# Minibinder design against FliW

The target is the bacterial flagellar assembly factor FliW.

Target sequence: MKIATTRFGDVDVPESEVYSFPEGILGFSDIRQYVVLNNPKGGPFQWLQSLELPSLAFVVCDPRIFMSDYKIKVKEEDISSIKLYDIAGGFVLVIVTVPKDPMEMTANLLGPLIFNPKEKLAKQLVLSESGYTTKHKILKGDEQGSVKD

Starting minibinder sequence: NKNADPKDIAVMLLYYYLAIRKAKSTEELLSYIREALSFFEEKGQKRIASKFREALEEVEKNAGKLSLRELKRIFVRILAEN

Co-folded model of the target and the binder:
């Protein structure tokens, strides 16, 4: 299928690659259909592109690329709405905010996106008691300044 | 296009940041820092290039004196500073 995007123009994507977010993403609850596009230039970032709003795309990445010990403690009831019964059956991306100064880029570790690749369903969790932040500075390492090997 | 999108710059910045953190030797660490410096200079990213230049100088100064882990901490600290 062909989708319109402001960043990439018209993009041809298989319908089988489309994810449904039944509850949407925070601040965009009425926009529910997305595709994950690879960055043409490579690197760790991907784009979560709306099928419904050409101008809406989130920069996303696997949080373990910059925080290898990132963990999601989740109850089955939190992910059963996307027909996922074990977190290991899915994959995780976090939204990255890139300001004018790319050195200050942040990741929303509190609100990860959980994807069920079998059912093509996804949702945003809120890890309320995790101690994670919505504005984790990616280039600062841990907030205590440690480098992890 | 002359005006690099901050997101495109961020992609390469994270690539080099991770490559440096995962370097297995001081030689590999320095090689990535030099490559990043050259890349960001070529892209006209003066502030970012300045950080990599400072990191290169401090890591080279300490390469025979500090462990790989300590050298990586210097790099991370320099990028974290304003």
């Amino acid at each position: 299928m062909k989708i319109a995007t402001t960043r990439f123009g018209d993009v041809d994507v298989p319908e089988s690659e489309v994810y449904s977010f039944p509850e949407g993403i925070l601040g965009f609850s009425d926009i529910r259909q997305y595709v994950v596009l690879n960055n043409p230039k490579g690197g760790p970032f991907q784009w979560l592109q709306s099928l419904e709003l050409p101008s809406l795309a989130f920069v996303v990445c696997d949080p373990r690329i910059f925080m290898s010990d990132y963990k999601i403690k989740v109850k089955e009831e939190d992910i059963s709405s996307i027909k996922l019964y074990d977190i290991a059956g899915g994959f995780v991306l976090v939204i990255v905010t890139v300001p004018k100064d790319p050195m200050e880029m942040t990741a929303n570790l509190l609100g990860p996106l959980i994807f069920n690749p079998k059912e093509k369903l996804a949702k945003q969790l809120v890890l309320s008691e995790s101690g994670y932040t919505t504005k984790h500075k990616i280039l600062k390492g841990d907030e205590q300044g440690s480098v992890k090997d | 296009n002359k005006n690099a999108d901050p997101k495109d710059i961020a992609v390469m910045l994270l690539y080099y940041y991770l490559a440096i953190r995962k370097a297995k030797s001081t030689e590999e660490l320095l090689s990535y820092i030099r490559e990043a410096l050259s890349f960001f200079e070529e892209k006209g990213q003066k502030r970012i290039a300045s950080k990599f230049r400072e990191a290169l100088e401090e890591v080279e100064k300490n390469a025979g004196k500090l462990s790989l882990r300590e050298l990586k901490r210097i790099f991370v600290r320099i990028l974290a500073e304003n």

All structures and binding changes here are computed, with each variant judged by its predicted interface rather than by experiment.

## A10K/L13E

Both replacements fall in the binder's first helix, where Ala10 rests against the target's Val98 and Met105, and Leu13 against its Pro102, Met103, Met105 and Leu139. The pair is predicted to be strongly deleterious, and the starting design is retained.

The variant cannot be placed reliably on the target, so its contacts are unknown. Burying charged groups against a nonpolar patch is probably costly, although the two effects cannot be separated.

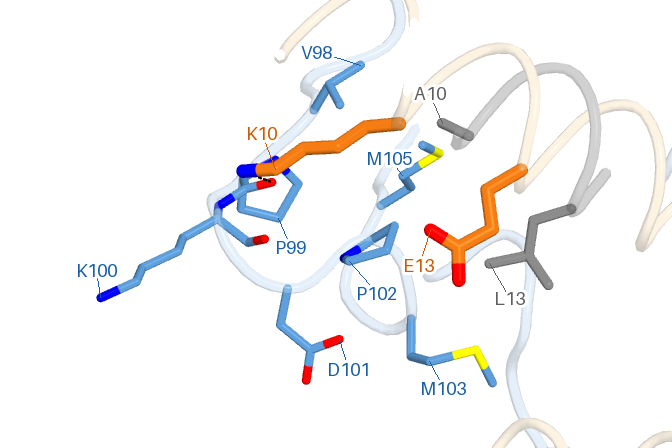
A10K/L13E near target Val98, Pro102, Met103 and Met105, with old side chains in gray, new ones in orange and target residues in blue. In every panel, a dashed line is a polar contact in that particular model; the text counts only contacts that most of the models share.

## V11Y

Val11, also in helix 1, touches the target's Phe45. Replacing it with tyrosine is predicted to be neutral, and the starting design stays.

Tyr11 keeps the Phe45 contact and reaches target Asn39 as well. There seems to be room for a large ring here, but extra bulk alone brings no evident gain.

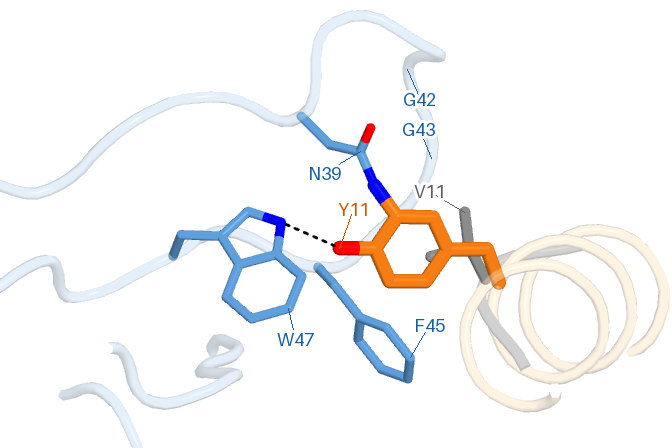
V11Y with target Asn39, Gly42, Gly43, Phe45 and Trp47.

## K7F

Lys7 in helix 1 lies against the target's Trp47, Val59 and Val98, with its positive charge close to that of target Arg7. The predicted effect of phenylalanine is positive, and this variant becomes the best design so far.

Phe7 contacts target Asn39, Phe45, Trp47 and Val59, while the binder's Asp8 gains a salt bridge to target Lys41. The replacement likely helps by removing a charge repulsion and giving a largely hydrophobic site a fully nonpolar partner.

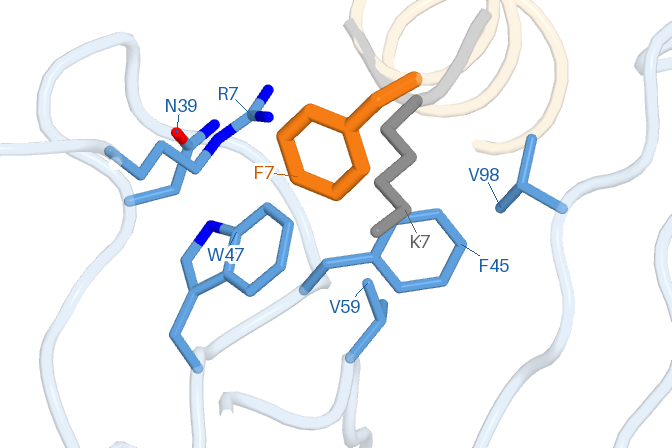
K7F among target Arg7, Asn39, Phe45, Trp47, Val59 and Val98.

## L18F/L79E

Leu18 in helix 1 contacts target Ile65, and Leu79 in helix 4 contacts target Met103. Together, the replacements have a large negative predicted effect and are dropped.

Phe18 keeps Ile65 and adds target Pro44, whereas Glu79 only grazes Met103. The binder's Phe7 also trades target Asn39 and Phe45 for Val98. A carboxylate is a poor partner for methionine, but the larger ring at position 18 could equally be disturbing the fit.

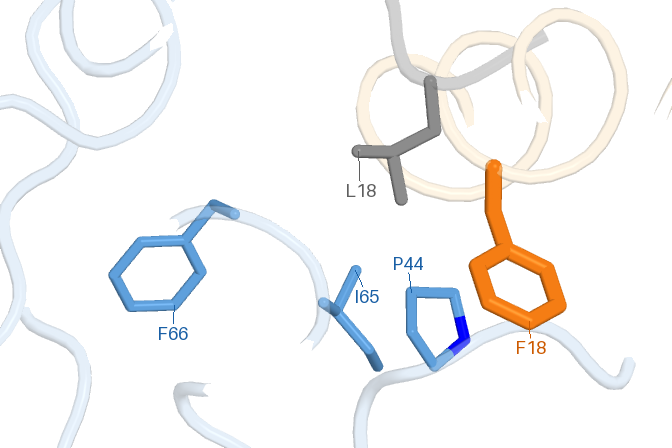
The L18F replacement with target Pro44, Ile65 and Phe66.

## A19S

Ala19 belongs to helix 1 but has no consistent contact with the target. Serine is predicted to be neutral and is not adopted.

Ser19 makes no lasting contact either, as might be expected for a swap of small side chains away from the interface.

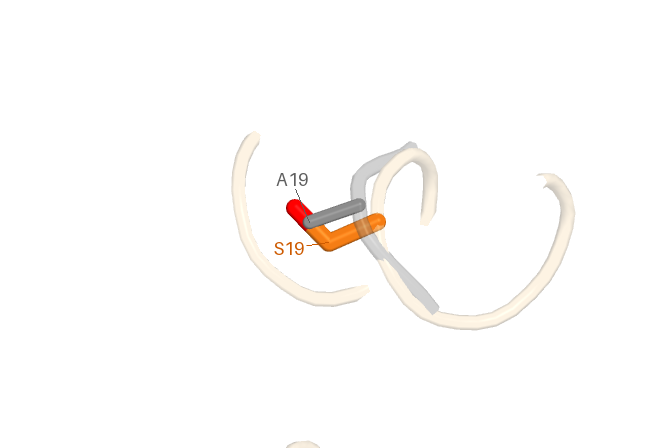
A19S, with no target residue near enough to be drawn.

## K72R/I74L

In helix 4, Lys72 leans on target Val147, while Ile74 makes no regular contact with FliW. Predicted binding is essentially unchanged by the pair, so the K7F design remains the best so far.

Neither new residue holds a contact with the target. Both replacements preserve the side chain's character, and the contact between position 72 and Val147 appears dispensable.

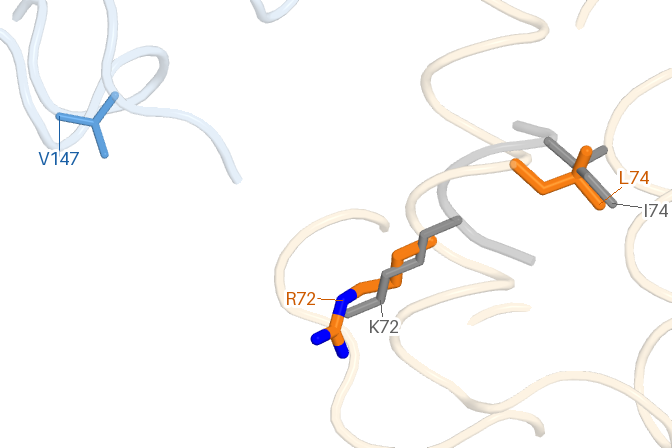
K72R/I74L with target Val147.

## F7I

The binder's Phe7 sits among target Asn39, Phe45, Trp47 and Val59. With isoleucine in its place the predicted effect is neutral, and phenylalanine is kept.

Ile7 contacts target Trp47, Val59 and Val98, giving up Asn39 and Phe45. This suggests that the site needs no aromatic ring, and that the earlier gain came from exchanging lysine for an uncharged, hydrophobic residue.

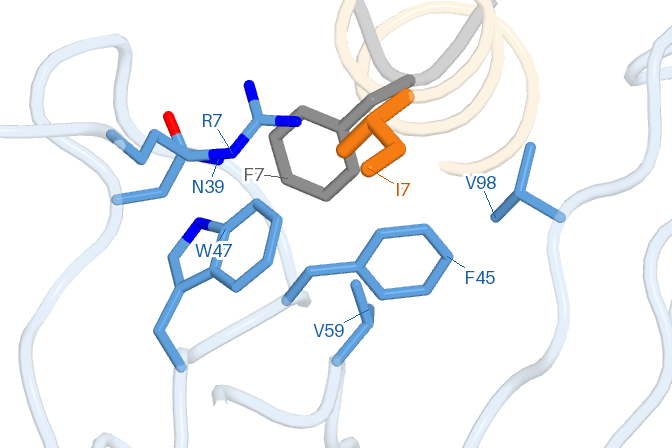
F7I with target Arg7, Asn39, Phe45, Trp47, Val59 and Val98.

## A10V

This variant changes only Ala10, the helix 1 residue facing target Val98 and Met105. Valine is predicted to be strongly deleterious, and alanine stays.

Val10 retains both partners and adds target Phe45 and Pro102, and the binder's Asp8 rests against target Lys41. More contact evidently need not mean a better fit. A branched side chain may be too large where the helix approaches FliW so closely, and valine also favors helices less than alanine does.

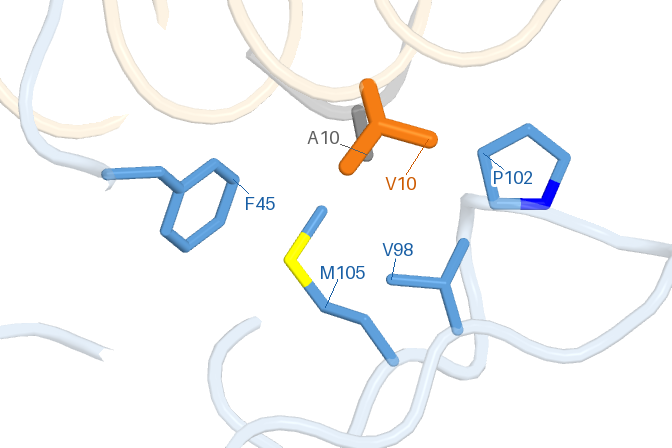
A10V surrounded by target Phe45, Val98, Pro102 and Met105.

## A80G

Ala80, in helix 4, touches target Lys140. Glycine makes no appreciable difference to predicted binding and is not carried forward.

Gly80 forms a backbone hydrogen bond to Lys140, as alanine does in the starting design. That bond needs no side chain, which may be why the methyl group can be spared.

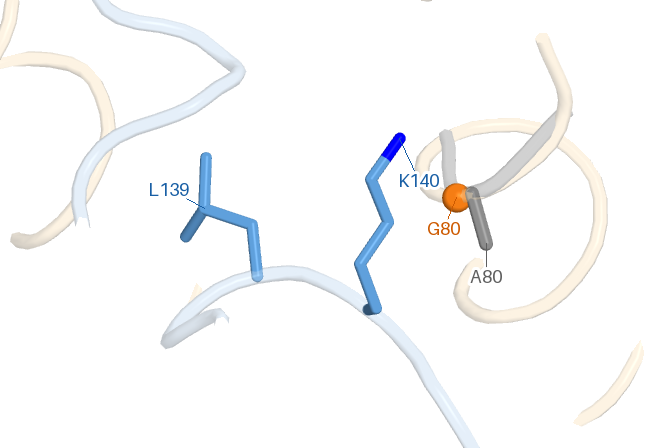
A80G beside target Leu139 and Lys140.

## F7H/R73Y

Phe7 contacts target Asn39, Phe45, Trp47 and Val59 from helix 1, and Arg73 contacts target Val147 from helix 4. The combined predicted effect is negative, leaving K7F as the best design so far.

His7 touches target Trp47, Val59 and Val98, Tyr73 touches target Gly145 instead of Val147, and the binder's Asp8 lies against target Lys41. Histidine has the same partners as the tolerated isoleucine, so its polarity is a plausible cause, but R73Y may also contribute.

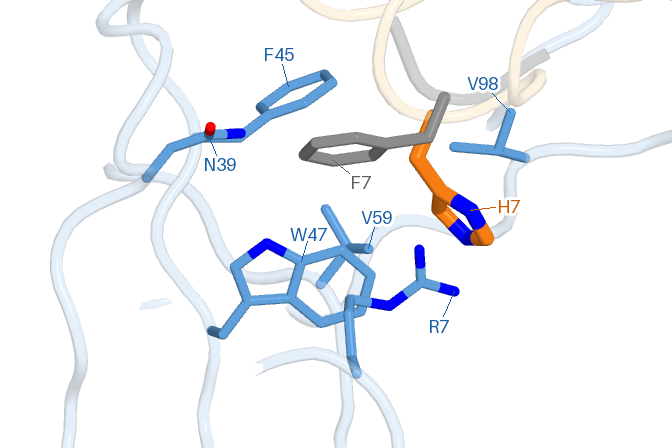
The F7H replacement with target Arg7, Asn39, Phe45, Trp47, Val59 and Val98.

## R21T

In the best design so far, Arg21 of helix 1 forms a salt bridge with Asp149, the last residue of the target sequence. Threonine is predicted to be highly deleterious and is discarded.

No dependable binding arrangement emerges for this variant. A short, uncharged side chain cannot make the salt bridge, and its branching may also unsettle the helix. The bridge is not a steady feature of the starting design, so its loss may be only part of the explanation.

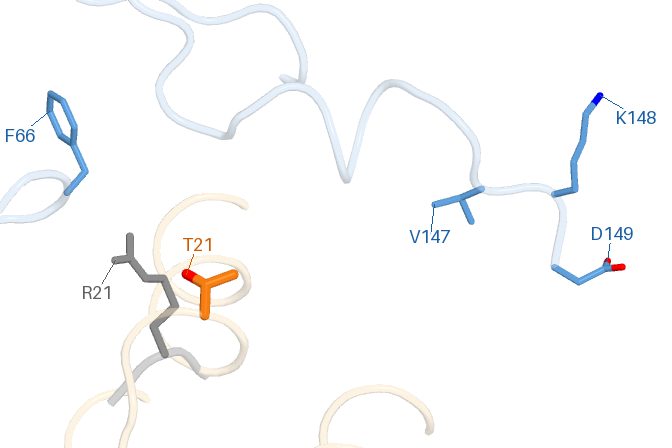
R21T with target Phe66, Val147, Lys148 and Asp149.

## F7Y/A10I

These replacements are a helical turn apart: Phe7 touches target Asn39, Phe45, Trp47 and Val59, and Ala10 touches target Val98 and Met105. The predicted effect is strongly negative, and neither is kept.

Tyr7 preserves the ring's contacts and adds hydrogen bonds to Asn39 and the Phe45 backbone. Ile10 touches Phe45 and Val98 but loses Met105. Elsewhere, binder Asp8 and Lys51 meet target Lys41 and Met103, respectively. Given the result for A10V, crowding at position 10 is the likelier cause, though tyrosine's own effect remains unknown.

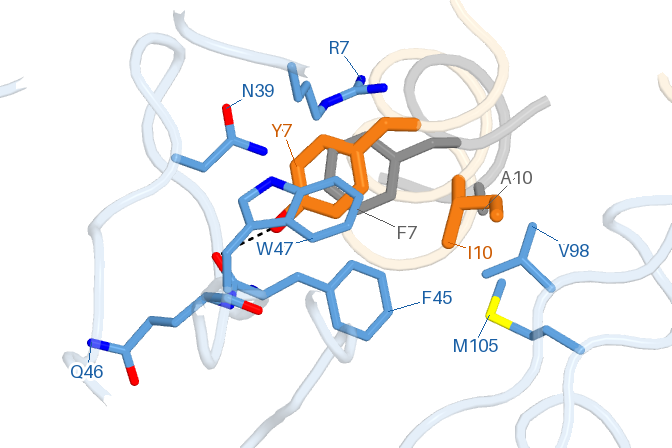
F7Y/A10I with target Arg7, Asn39, Phe45, Trp47, Val98 and Met105.

## V11E

The binder's Val11, which contacts target Phe45, is now replaced with glutamate. The change is predicted to be beneficial, making K7F/V11E the best design so far.

Glu11 lies along target Gly43, Pro44 and Phe45, and forms hydrogen bonds with Asn39 and the Phe45 backbone. Binder Phe7 shifts from Asn39 and Phe45 toward target Arg7 and Val98, while Ala10 picks up Phe45. The hydrogen bonds probably explain the gain, since tyrosine at position 11 reached Asn39 without forming them and was neutral.

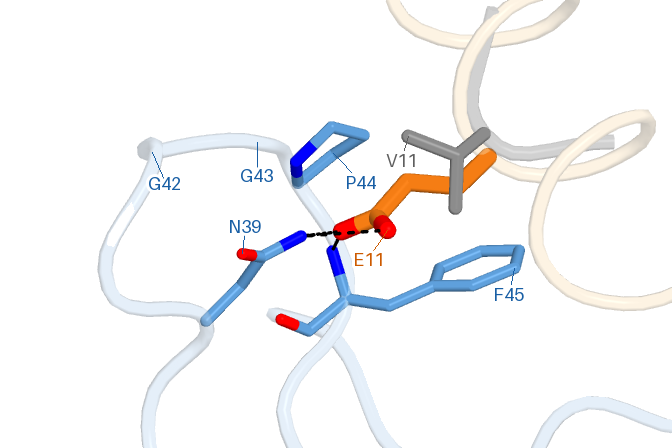
V11E along target Asn39, Gly42, Gly43, Pro44 and Phe45.

## Y15D/K22I

Both positions are in helix 1, where Tyr15 only brushes target Pro44 and Lys22 has no persistent target contact. This variant is predicted to be deleterious, and K7F/V11E stands.

Asp15 rests against Pro44, and Ile22 stays clear of the target. The contacts do not account for the loss, which cannot be assigned to either replacement.

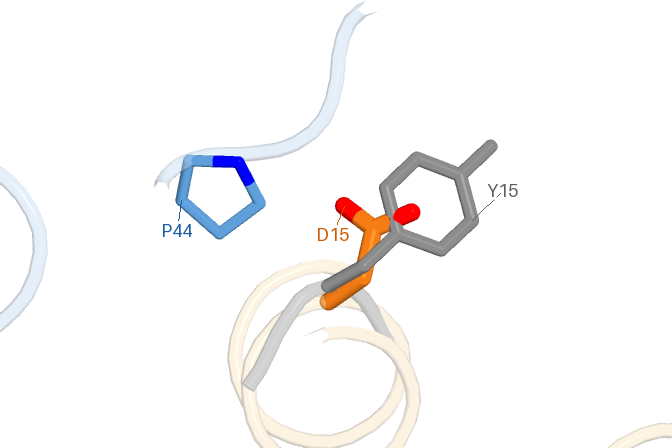
The Y15D replacement beside target Pro44.

## N3V

Asn3 sits in the loop before helix 1, without a stable contact to FliW. Valine is neutral in the prediction, so asparagine remains.

Val3 does not engage the target either, and this position seems to contribute little to the interface.

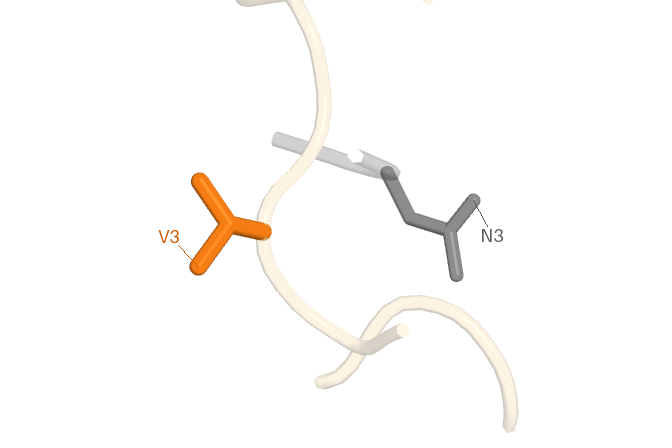
N3V, with the old binder laid onto the new pose and no target residue close enough to be drawn.

## P6L/L79M

Pro6, at the start of helix 1, makes only glancing contact with target Val98, and Leu79 in helix 4 touches target Met103. The predicted effect of the pair is positive, and both replacements are carried forward.

Leu6 reaches target Val98, Lys100 and Pro102, while Met79 maintains the contact with Met103. Wider coverage of this target loop by leucine is a reasonable explanation, but neither replacement is tested alone, and the flexible methionine may help too.

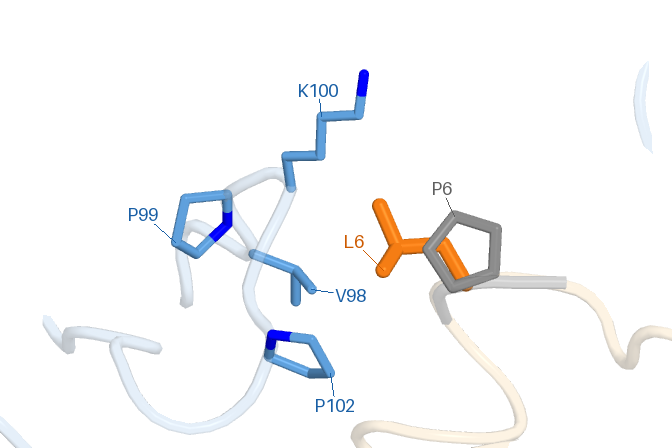
The P6L replacement with target Val98, Pro99, Lys100 and Pro102.

## P6L/K7F/V11E/L79M

The best design overall carries these four replacements. Its interface is modelled with confidence, and it is predicted to bind far better than the starting design.

Final sequence: NKNADLFDIAEMLLYYYLAIRKAKSTEELLSYIREALSFFEEKGQKRIASKFREALEEVEKNAGKLSLRELKRIFVRIMAEN

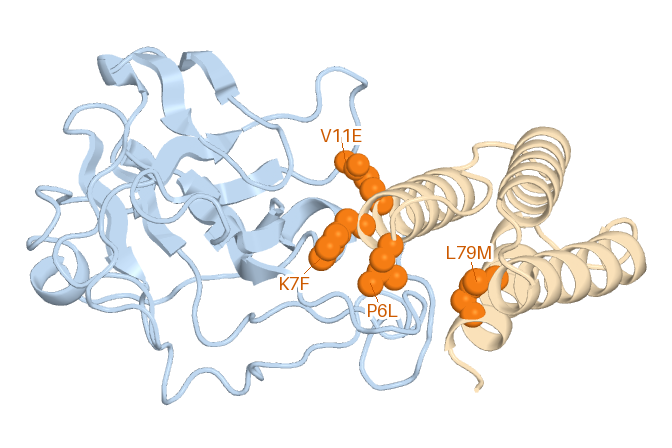
The final complex, with the target in pale blue, the binder in pale orange and side chains that differ from the start as orange spheres.

## What the predictions favor against FliW

Helix 1 of the binder carries most of the interface. The predictions favor a hydrophobic residue at position 7, phenylalanine or isoleucine, against target Trp47, Val59 and Val98. They favor a small alanine at position 10 and a hydrogen-bonding glutamate at position 11, facing target Asn39 and the Phe45 backbone.

Around these, binder Leu6, Ile9, Leu13, Ile48 and Met79 cover the target loop from Val98 to Met105. Binder Leu14 meets target Pro44 and Phe45, Tyr17 meets Leu139, and Leu18 meets Ile65 and Phe66. Hydrophobic side chains appear to suit these sites, though none is tested alone.

At the edges, binder Asp5 and Asp8 pair with target Arg7, and binder Arg47 with target Asp101. Arg21 is worth keeping, even though its salt bridge is not a steady contact in the final model. Positions 3, 19, 72, 74 and 80 tolerate the replacements tried.

The predictions argue against enlarging Ala10, placing lysine at position 7 and shortening Arg21 to threonine. Less certainly, because the evidence comes from paired replacements, they disfavor charged residues at positions 13 and 79, which face the target's nonpolar Met103.